User: How can a small helical protein grip a site where exposed hydrophobic side chains lie among acidic and amide groups? The target is a MarR family transcriptional regulator from Eubacterium, possibly just one domain of it.

Target: MDDKKKYYEEKAKELLNFNMMAKQSKMSDNLHKMARGEAIMLECLAHSDNGLMPNEIAKSAHVSTARVAAFLKAVEKKGYIQRISLEGDRRKVNIVLTDIGWDAVKDRRERMLKGVVAYLERLGEEDTENLLRILEKTRTIMKENNDMKGKQ

Starting binder: SDESERRQEYLRFVVRFGRFRYLARRFRRRLIREGKIENPEAARIFRELERLFERIGKILAKGPANMTEEEWKELRRSFEEAEKLLKKLEQ

This is the structural model for those sequences.
Amino acid sequence: MDDKKKYYEEKAKELLNFNMMAKQSKMSDNLHKMARGEAIMLECLAHSDNGLMPNEIAKSAHVSTARVAAFLKAVEKKGYIQRISLEGDRRKVNIVLTDIGWDAVKDRRERMLKGVVAYLERLGEEDTENLLRILEKTRTIMKENNDMKGKQ
Amino acid sequence: SDESERRQEYLRFVVRFGRFRYLARRFRRRLIREGKIENPEAARIFRELERLFERIGKILAKGPANMTEEEWKELRRSFEEAEKLLKKLEQ
Repeated sequence: MDDKKKYYEEKAKELLNFNMMAKQSKMSDNLHKMARGEAIMLECLAHSDNGLMPNEIAKSAHVSTARVAAFLKAVEKKGYIQRISLEGDRRKVNIVLTDIGWDAVKDRRERMLKGVVAYLERLGEEDTENLLRILEKTRTIMKENNDMKGKQ
Repeated sequence: SDESERRQEYLRFVVRFGRFRYLARRFRRRLIREGKIENPEAARIFRELERLFERIGKILAKGPANMTEEEWKELRRSFEEAEKLLKKLEQ
């Protein structure tokens, strides 16, 4: 039997087991879901040149309209967004970040950057360079697979 | 349509207005931390930015359907000037 194939089978099992152990952390899941969802939707707004309608937020963030409605209620209380109705039609309302909303986006980006920096510092320079090299190689492999499927 | 295009341009100005106000506030906080807020040039720039933001806000409050062509031109000029002033503060 091919020793290299057996090697990759064992490493695949280790990788899959690592993911299963990470999924079994239940106690913080709901809080992480809420925080991640709000951050994703705020980022969608931050990248929008014209703001977004609620259904566009749902599409861009891949979340339900009910979740968008809850998000809008929460962030409006915080002063992060404003609603712009251009035709007096309440159905055509664009959601736009306020200056306070931009502060919130920037603060979250800074906290995320600091966390990644701290992780990379613990990983060390050599392993950081190797990680980035491996991620780029993985991205290239994924792109090649998509190109082959797109020929159909 | 021309009306749909003007609506999109208006929305872009609203988004940019929020970002510019955020940048002005962030630059002011930085200058205070660095002890440079009393610089006469910085004070003059913030006064001019406040004047520009008041003008921009009044025009945008009308909505795109109620804005004259002169107001559209003034809005564009005001954003260009505000951007120049913000760039001076960035340095």

Advisor: It has to cover the greasy patches while giving nearby polar groups partners in place of water. The binder's first helix runs across the target's Ile84, Leu86 and Val96, past a loop bearing Asp49 and Asn50, to a helix presenting Asp99, Trp102, Asp103 and Lys106. All structures here, and all verdicts on whether binding improves, weakens or holds, are computed rather than measured. Each candidate is compared with the reference, the best design so far.

User: The binder's Tyr22 lies against the target's Asp99, Trp102, Asp103 and Lys106. What does Y22H do?

Advisor: It is predicted to be advantageous, and this candidate becomes the reference. His22 keeps those neighbors and adds a hydrogen bond to Asp103, although the binder's Arg25 loses one to the Asp99 backbone. The smaller polar ring probably suits this acidic surface better.

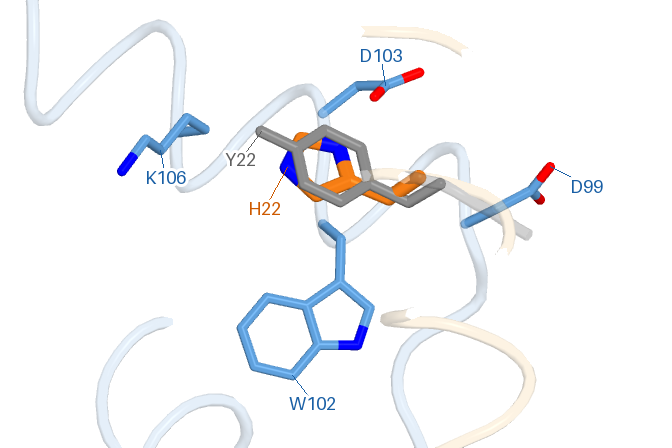
Y22H beside Asp99, Trp102, Asp103 and Lys106, with the old side chain gray, the new one orange and target residues blue. Each close-up shows one of several predicted models, with close polar atoms joined by dashes; some don't hold up in repeat predictions, and the text doesn't count them.

User: Gln8 of the binder hydrogen-bonds to the target's Asn50. How about Q8T?

Advisor: The prediction is that it is severely damaging. Thr8 only grazes Asn50, and the binder's Arg12 leaves Asp49. Threonine is probably too short to replace glutamine's amide.

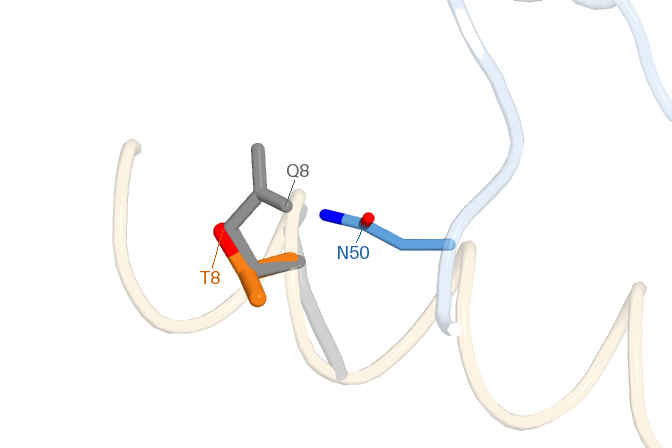
Q8T next to the target's Asn50.

User: And V14H, where the binder's valine touches the target's Ile84 and Val96?

Advisor: This mutation is predicted to be advantageous and joins the reference. His14 touches only Ile84, but the binder's Tyr10 now reaches Ile84 too, and Arg25 regains its backbone hydrogen bond. A subtle repositioning of the helix may be responsible.

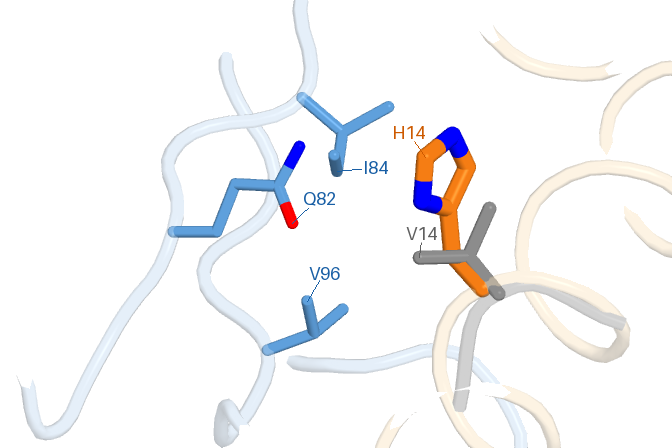
V14H with the target's Gln82, Ile84 and Val96.

User: Besides that bond, Arg25 forms salt bridges with the target's Asp99 and Asp103. What follows from R25E?

Advisor: Reversing the charge is predicted to be damaging. Glu25 finds no lasting contact, presumably because the aspartates repel it.

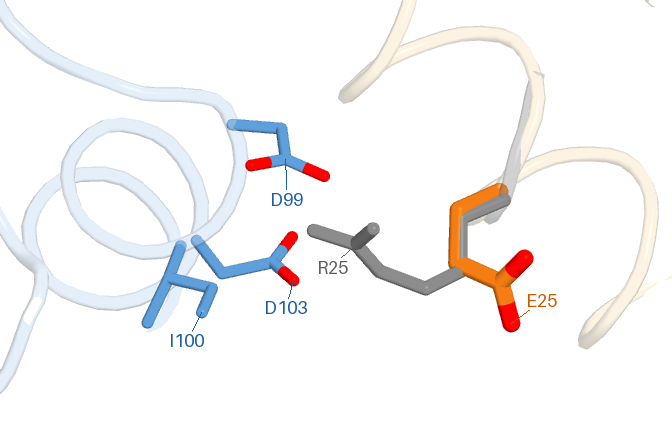
R25E near the target's Asp99, Ile100 and Asp103.

User: What about R19I, R21D and H22L together? On the binder, Arg19 rests on Trp102, Arg21 pairs with Asp99, and His22 hydrogen-bonds to Asp103.

Advisor: The combination is predicted to be very damaging, and no reliable binding arrangement emerges. Placing an acid near Asp99 and removing histidine's hydrogen bond could both hurt, but their effects cannot be separated.

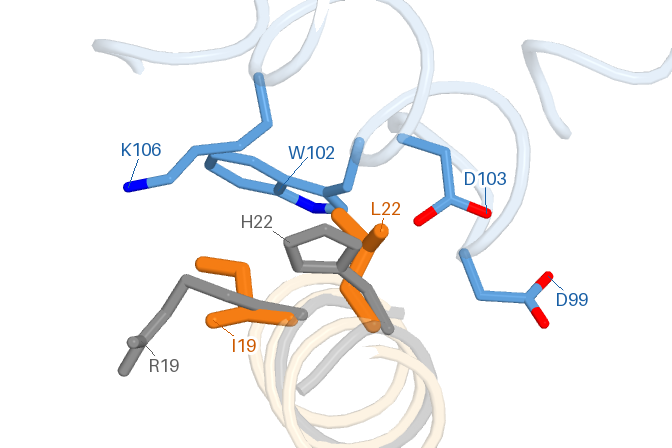
H22L and R19I overlaid on the reference pose, with the target's Asp99, Trp102, Asp103 and Lys106.

User: Take Q8E, R12K and R19D, whose original residues meet the target's Asn50, Asp49 and Trp102, respectively.

Advisor: These too are predicted to be severely damaging, leaving the binder's placement uncertain. Extra negative charge facing an acidic site is a plausible cause, though no single mutation can be blamed.

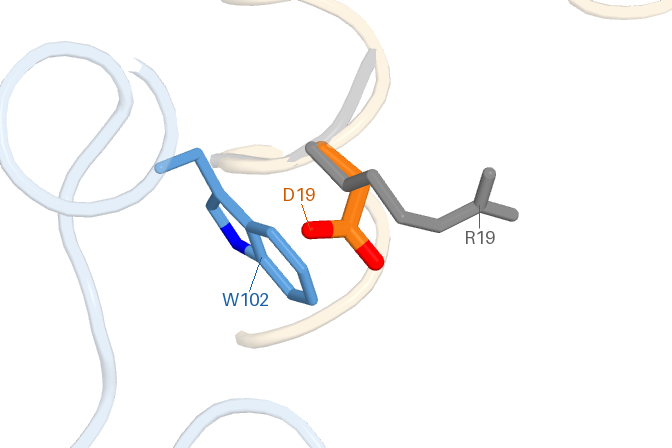
R19D overlaid on the reference pose, beside the target's Trp102.

User: Suppose R12Y, R25E and R26A are combined. Arg12 touches Asp49, Arg25 bridges the two helix aspartates, and Arg26 contacts Lys106 and pairs with the target's Glu110.

Advisor: A strongly damaging effect is predicted, with no dependable model of the complex. R25E was unfavorable alone and probably contributes, while the other mutations' shares are unknown.

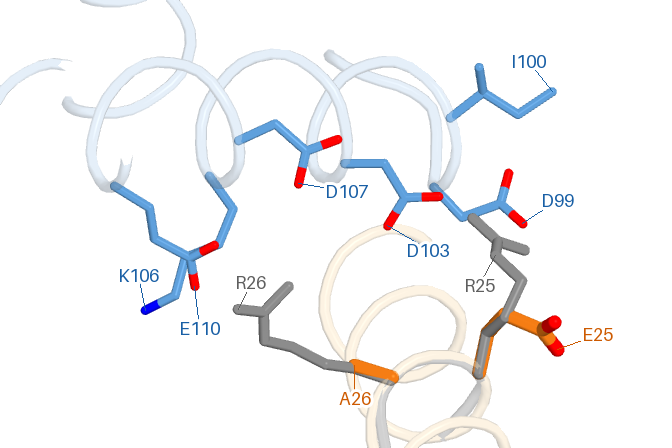
R25E and R26A overlaid on the reference pose, near the target's Asp99, Asp103, Lys106 and Glu110.

User: What if R19K alone replaces the arginine on the target's Trp102?

Advisor: It is predicted to be tolerated, with little difference either way, so the reference keeps arginine. Lys19 also rests on Trp102, suggesting that either long side chain can cover the indole ring.

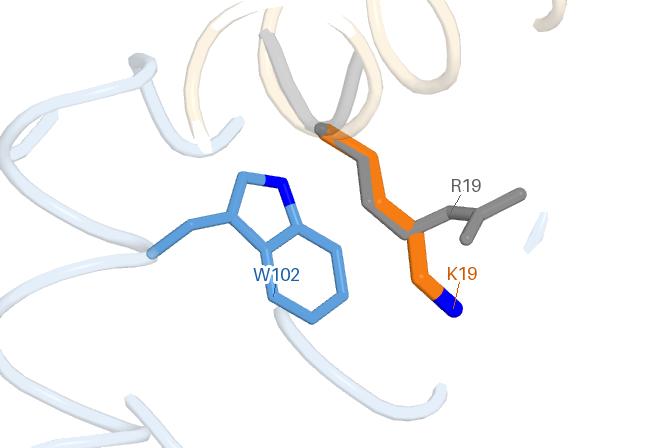
R19K beside the target's Trp102.

User: The binder's His14 leans on Ile84. How does H14W fare?

Advisor: Tryptophan is predicted to be highly damaging. It touches both Gln82 and Ile84 of the target, and the binder's Arg29 gains a salt bridge to Asp103. However, Tyr10 loses Ile84 and Arg21 loses its salt bridge to Asp99, so the bulky ring may shift the helix.

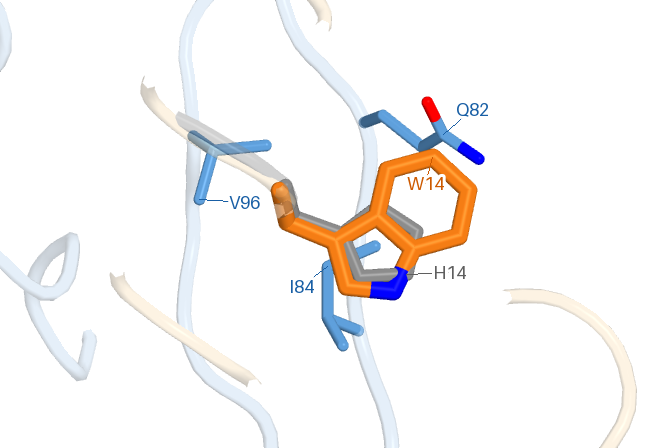
H14W with the target's Gln82, Ile84 and Val96.

User: Arg7 of the binder touches Leu86 and forms a salt bridge with Glu87. What about R7K?

Advisor: The mutation is predicted to be tolerated, leaving the reference unchanged. Lys7 keeps Leu86 but loses Glu87, which suggests that this salt bridge contributes little.

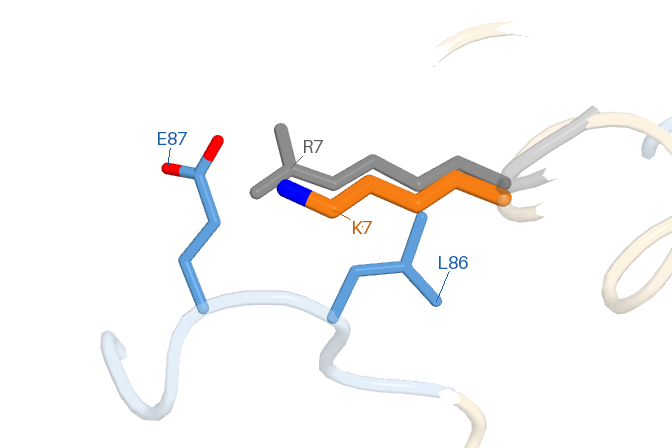
R7K near the target's Leu86 and Glu87.

User: Consider L11Y, R12K and P64A. Leu11 nestles among the target's Asn50, Ile84, Leu86 and Asn94, Arg12 meets Asp49, and Pro64, in a binder loop, touches Leu86.

Advisor: Together they are predicted to be damaging. Tyr11 retains leucine's neighbors, but Lys12 only skims Asp49 and Asn50, Ala64 hardly reaches Leu86, and a backbone hydrogen bond between Gln8 and Asn50 disappears. Looser packing may explain the result, with no one mutation singled out.

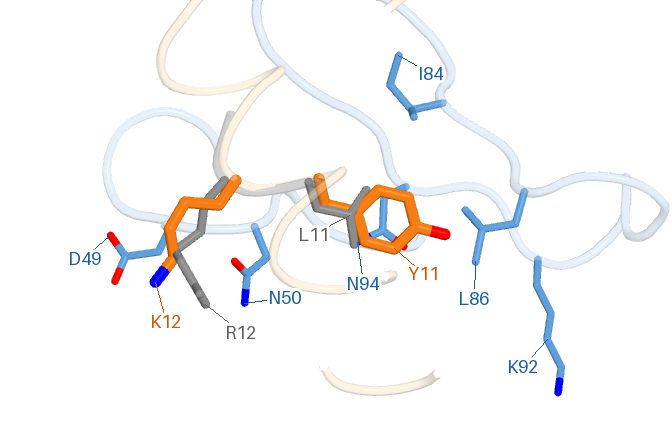
L11Y and R12K among the target's Asp49, Asn50, Ile84, Leu86 and Asn94.

User: Returning to His14 and its contact with Ile84, what does H14M give?

Advisor: It is predicted to be severely damaging, and the binder has no convincing placement. Given the results for valine and tryptophan, a compact polar ring seems to fit best here, though the contacts do not explain why.

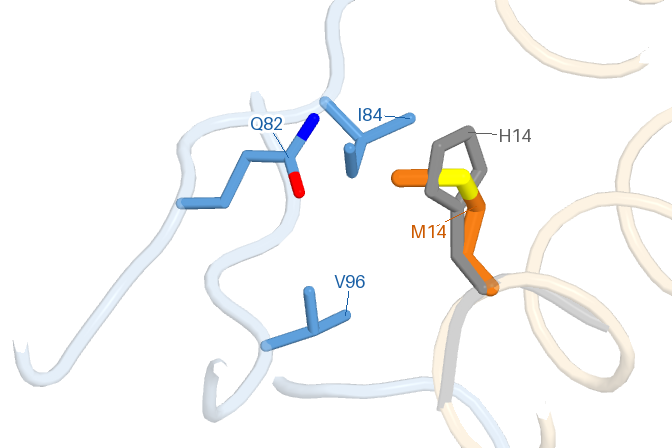
H14M overlaid on the reference pose, with the target's Gln82, Ile84 and Val96.

User: And L11I, swapping the leucine amid Asn50, Ile84, Leu86 and Asn94 for its isomer?

Advisor: That swap is predicted to be damaging. Ile11 retains only Asn94. The binder's Arg12 gains a hydrogen bond to Asn50, but Val15 loses touch with that residue. Branching close to the backbone probably keeps isoleucine from filling leucine's space.

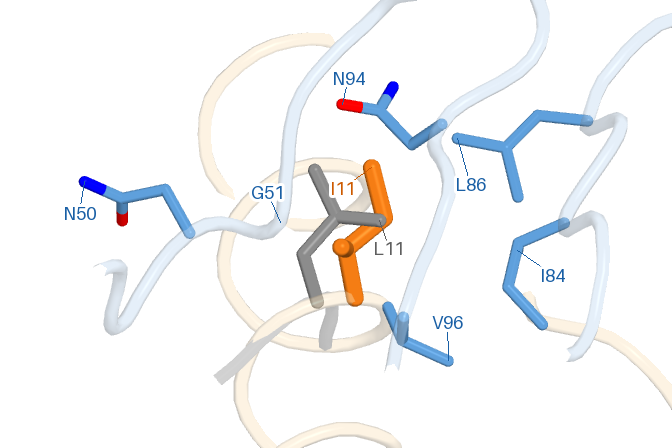
L11I with the target's Asn50, Ile84, Leu86, Asn94 and Val96.

User: What happens with R19Y, R26V and P64V? The old residues contact Trp102, Lys106 plus Glu110, and Leu86, respectively.

Advisor: This candidate is predicted to be advantageous, and all three mutations enter the reference. Tyr19 lies on Trp102, Val26 keeps Lys106 without the Glu110 salt bridge, and Val64 merely brushes Leu86. The backbone hydrogen bonds involving Gln8 and Arg25 are lost. Removing a positive charge beside Lys106 might help, but the contacts offer no clear explanation, and the credit belongs to the set.

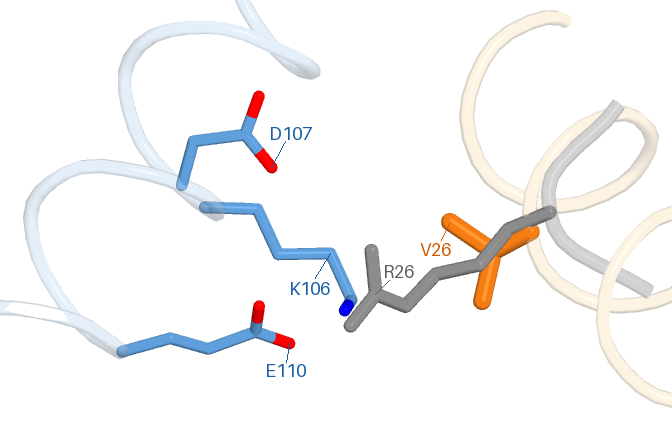
R26V near the target's Lys106, Asp107 and Glu110.

User: His22 now hydrogen-bonds to both the side chain and backbone of Asp103, while touching Asp99, Trp102 and Lys106. What of H22V?

Advisor: Valine is predicted to be very damaging. It touches only Trp102 and Asp103, with no hydrogen bonds. It likely lacks both the reach of tyrosine or histidine and the polar nitrogens of histidine.

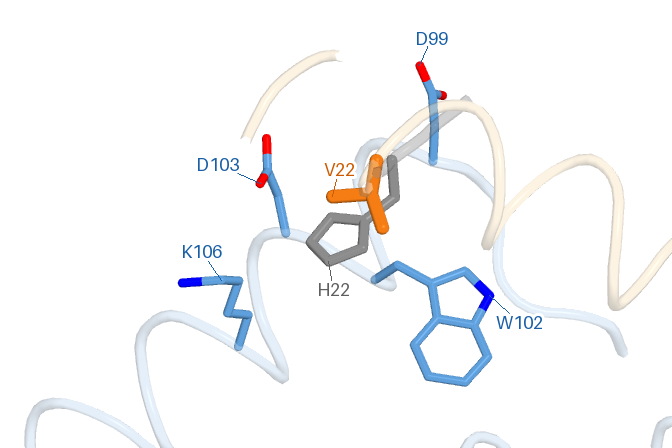
H22V with the target's Asp99, Trp102, Asp103 and Lys106.

User: How about Y19K, replacing the tyrosine on the target's Trp102?

Advisor: The change is predicted to be tolerated, with no clear gain, so tyrosine stays. Lys19 still covers Trp102, implying that an aromatic partner is unnecessary.

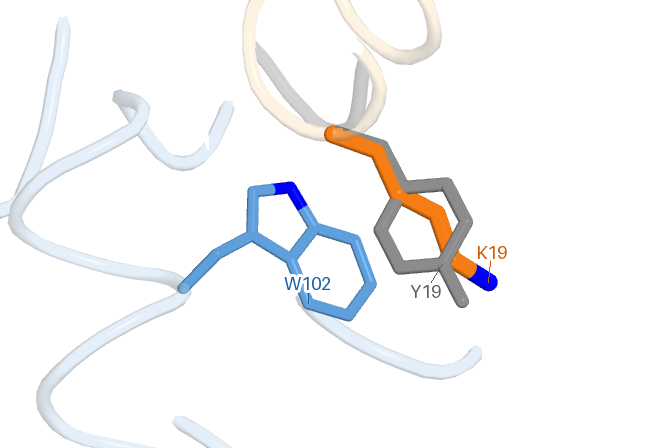
Y19K beside the target's Trp102.

User: Which design comes out best, and what does this target want?

Advisor: The best carries V14H, R19Y, Y22H, R26V and P64V. It is predicted to bind far better than the start, with a confidently modelled interface.

Final binder: SDESERRQEYLRFHVRFGYFRHLARVFRRRLIREGKIENPEAARIFRELERLFERIGKILAKGVANMTEEEWKELRRSFEEAEKLLKKLEQ

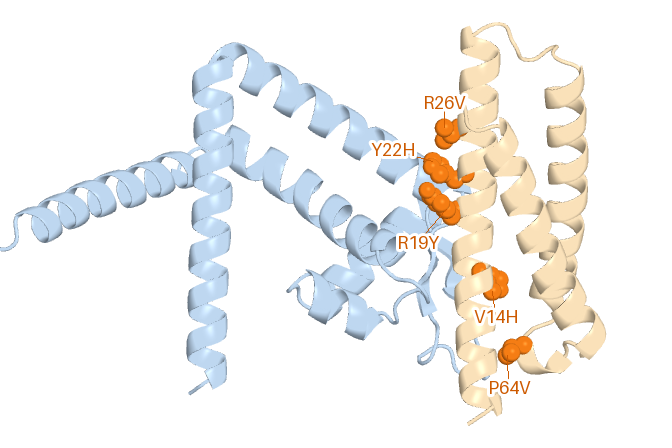
The final complex, with the target pale blue, the binder pale orange and side chains that differ from the start as orange spheres.

The predictions favor a binder helix with Gln8 hydrogen-bonding to Asn50, Leu11 fitted against Ile84 and Leu86, and a compact His14 beside Ile84. Tyr10 and Val15 complete this packing, though neither was varied. At the target's acidic helix, they favor His22 bonding to Asp103 and a positive Arg25 bridging Asp99 and Asp103.

Position 7 accepts arginine or lysine, and position 19 accepts either of those or tyrosine. Valines at 26 and 64 are supported only as part of a combination. The predictions argue against shortening Gln8 to threonine, isoleucine at 11, tryptophan or methionine at 14, valine at 22, and negative charge facing the target's aspartates.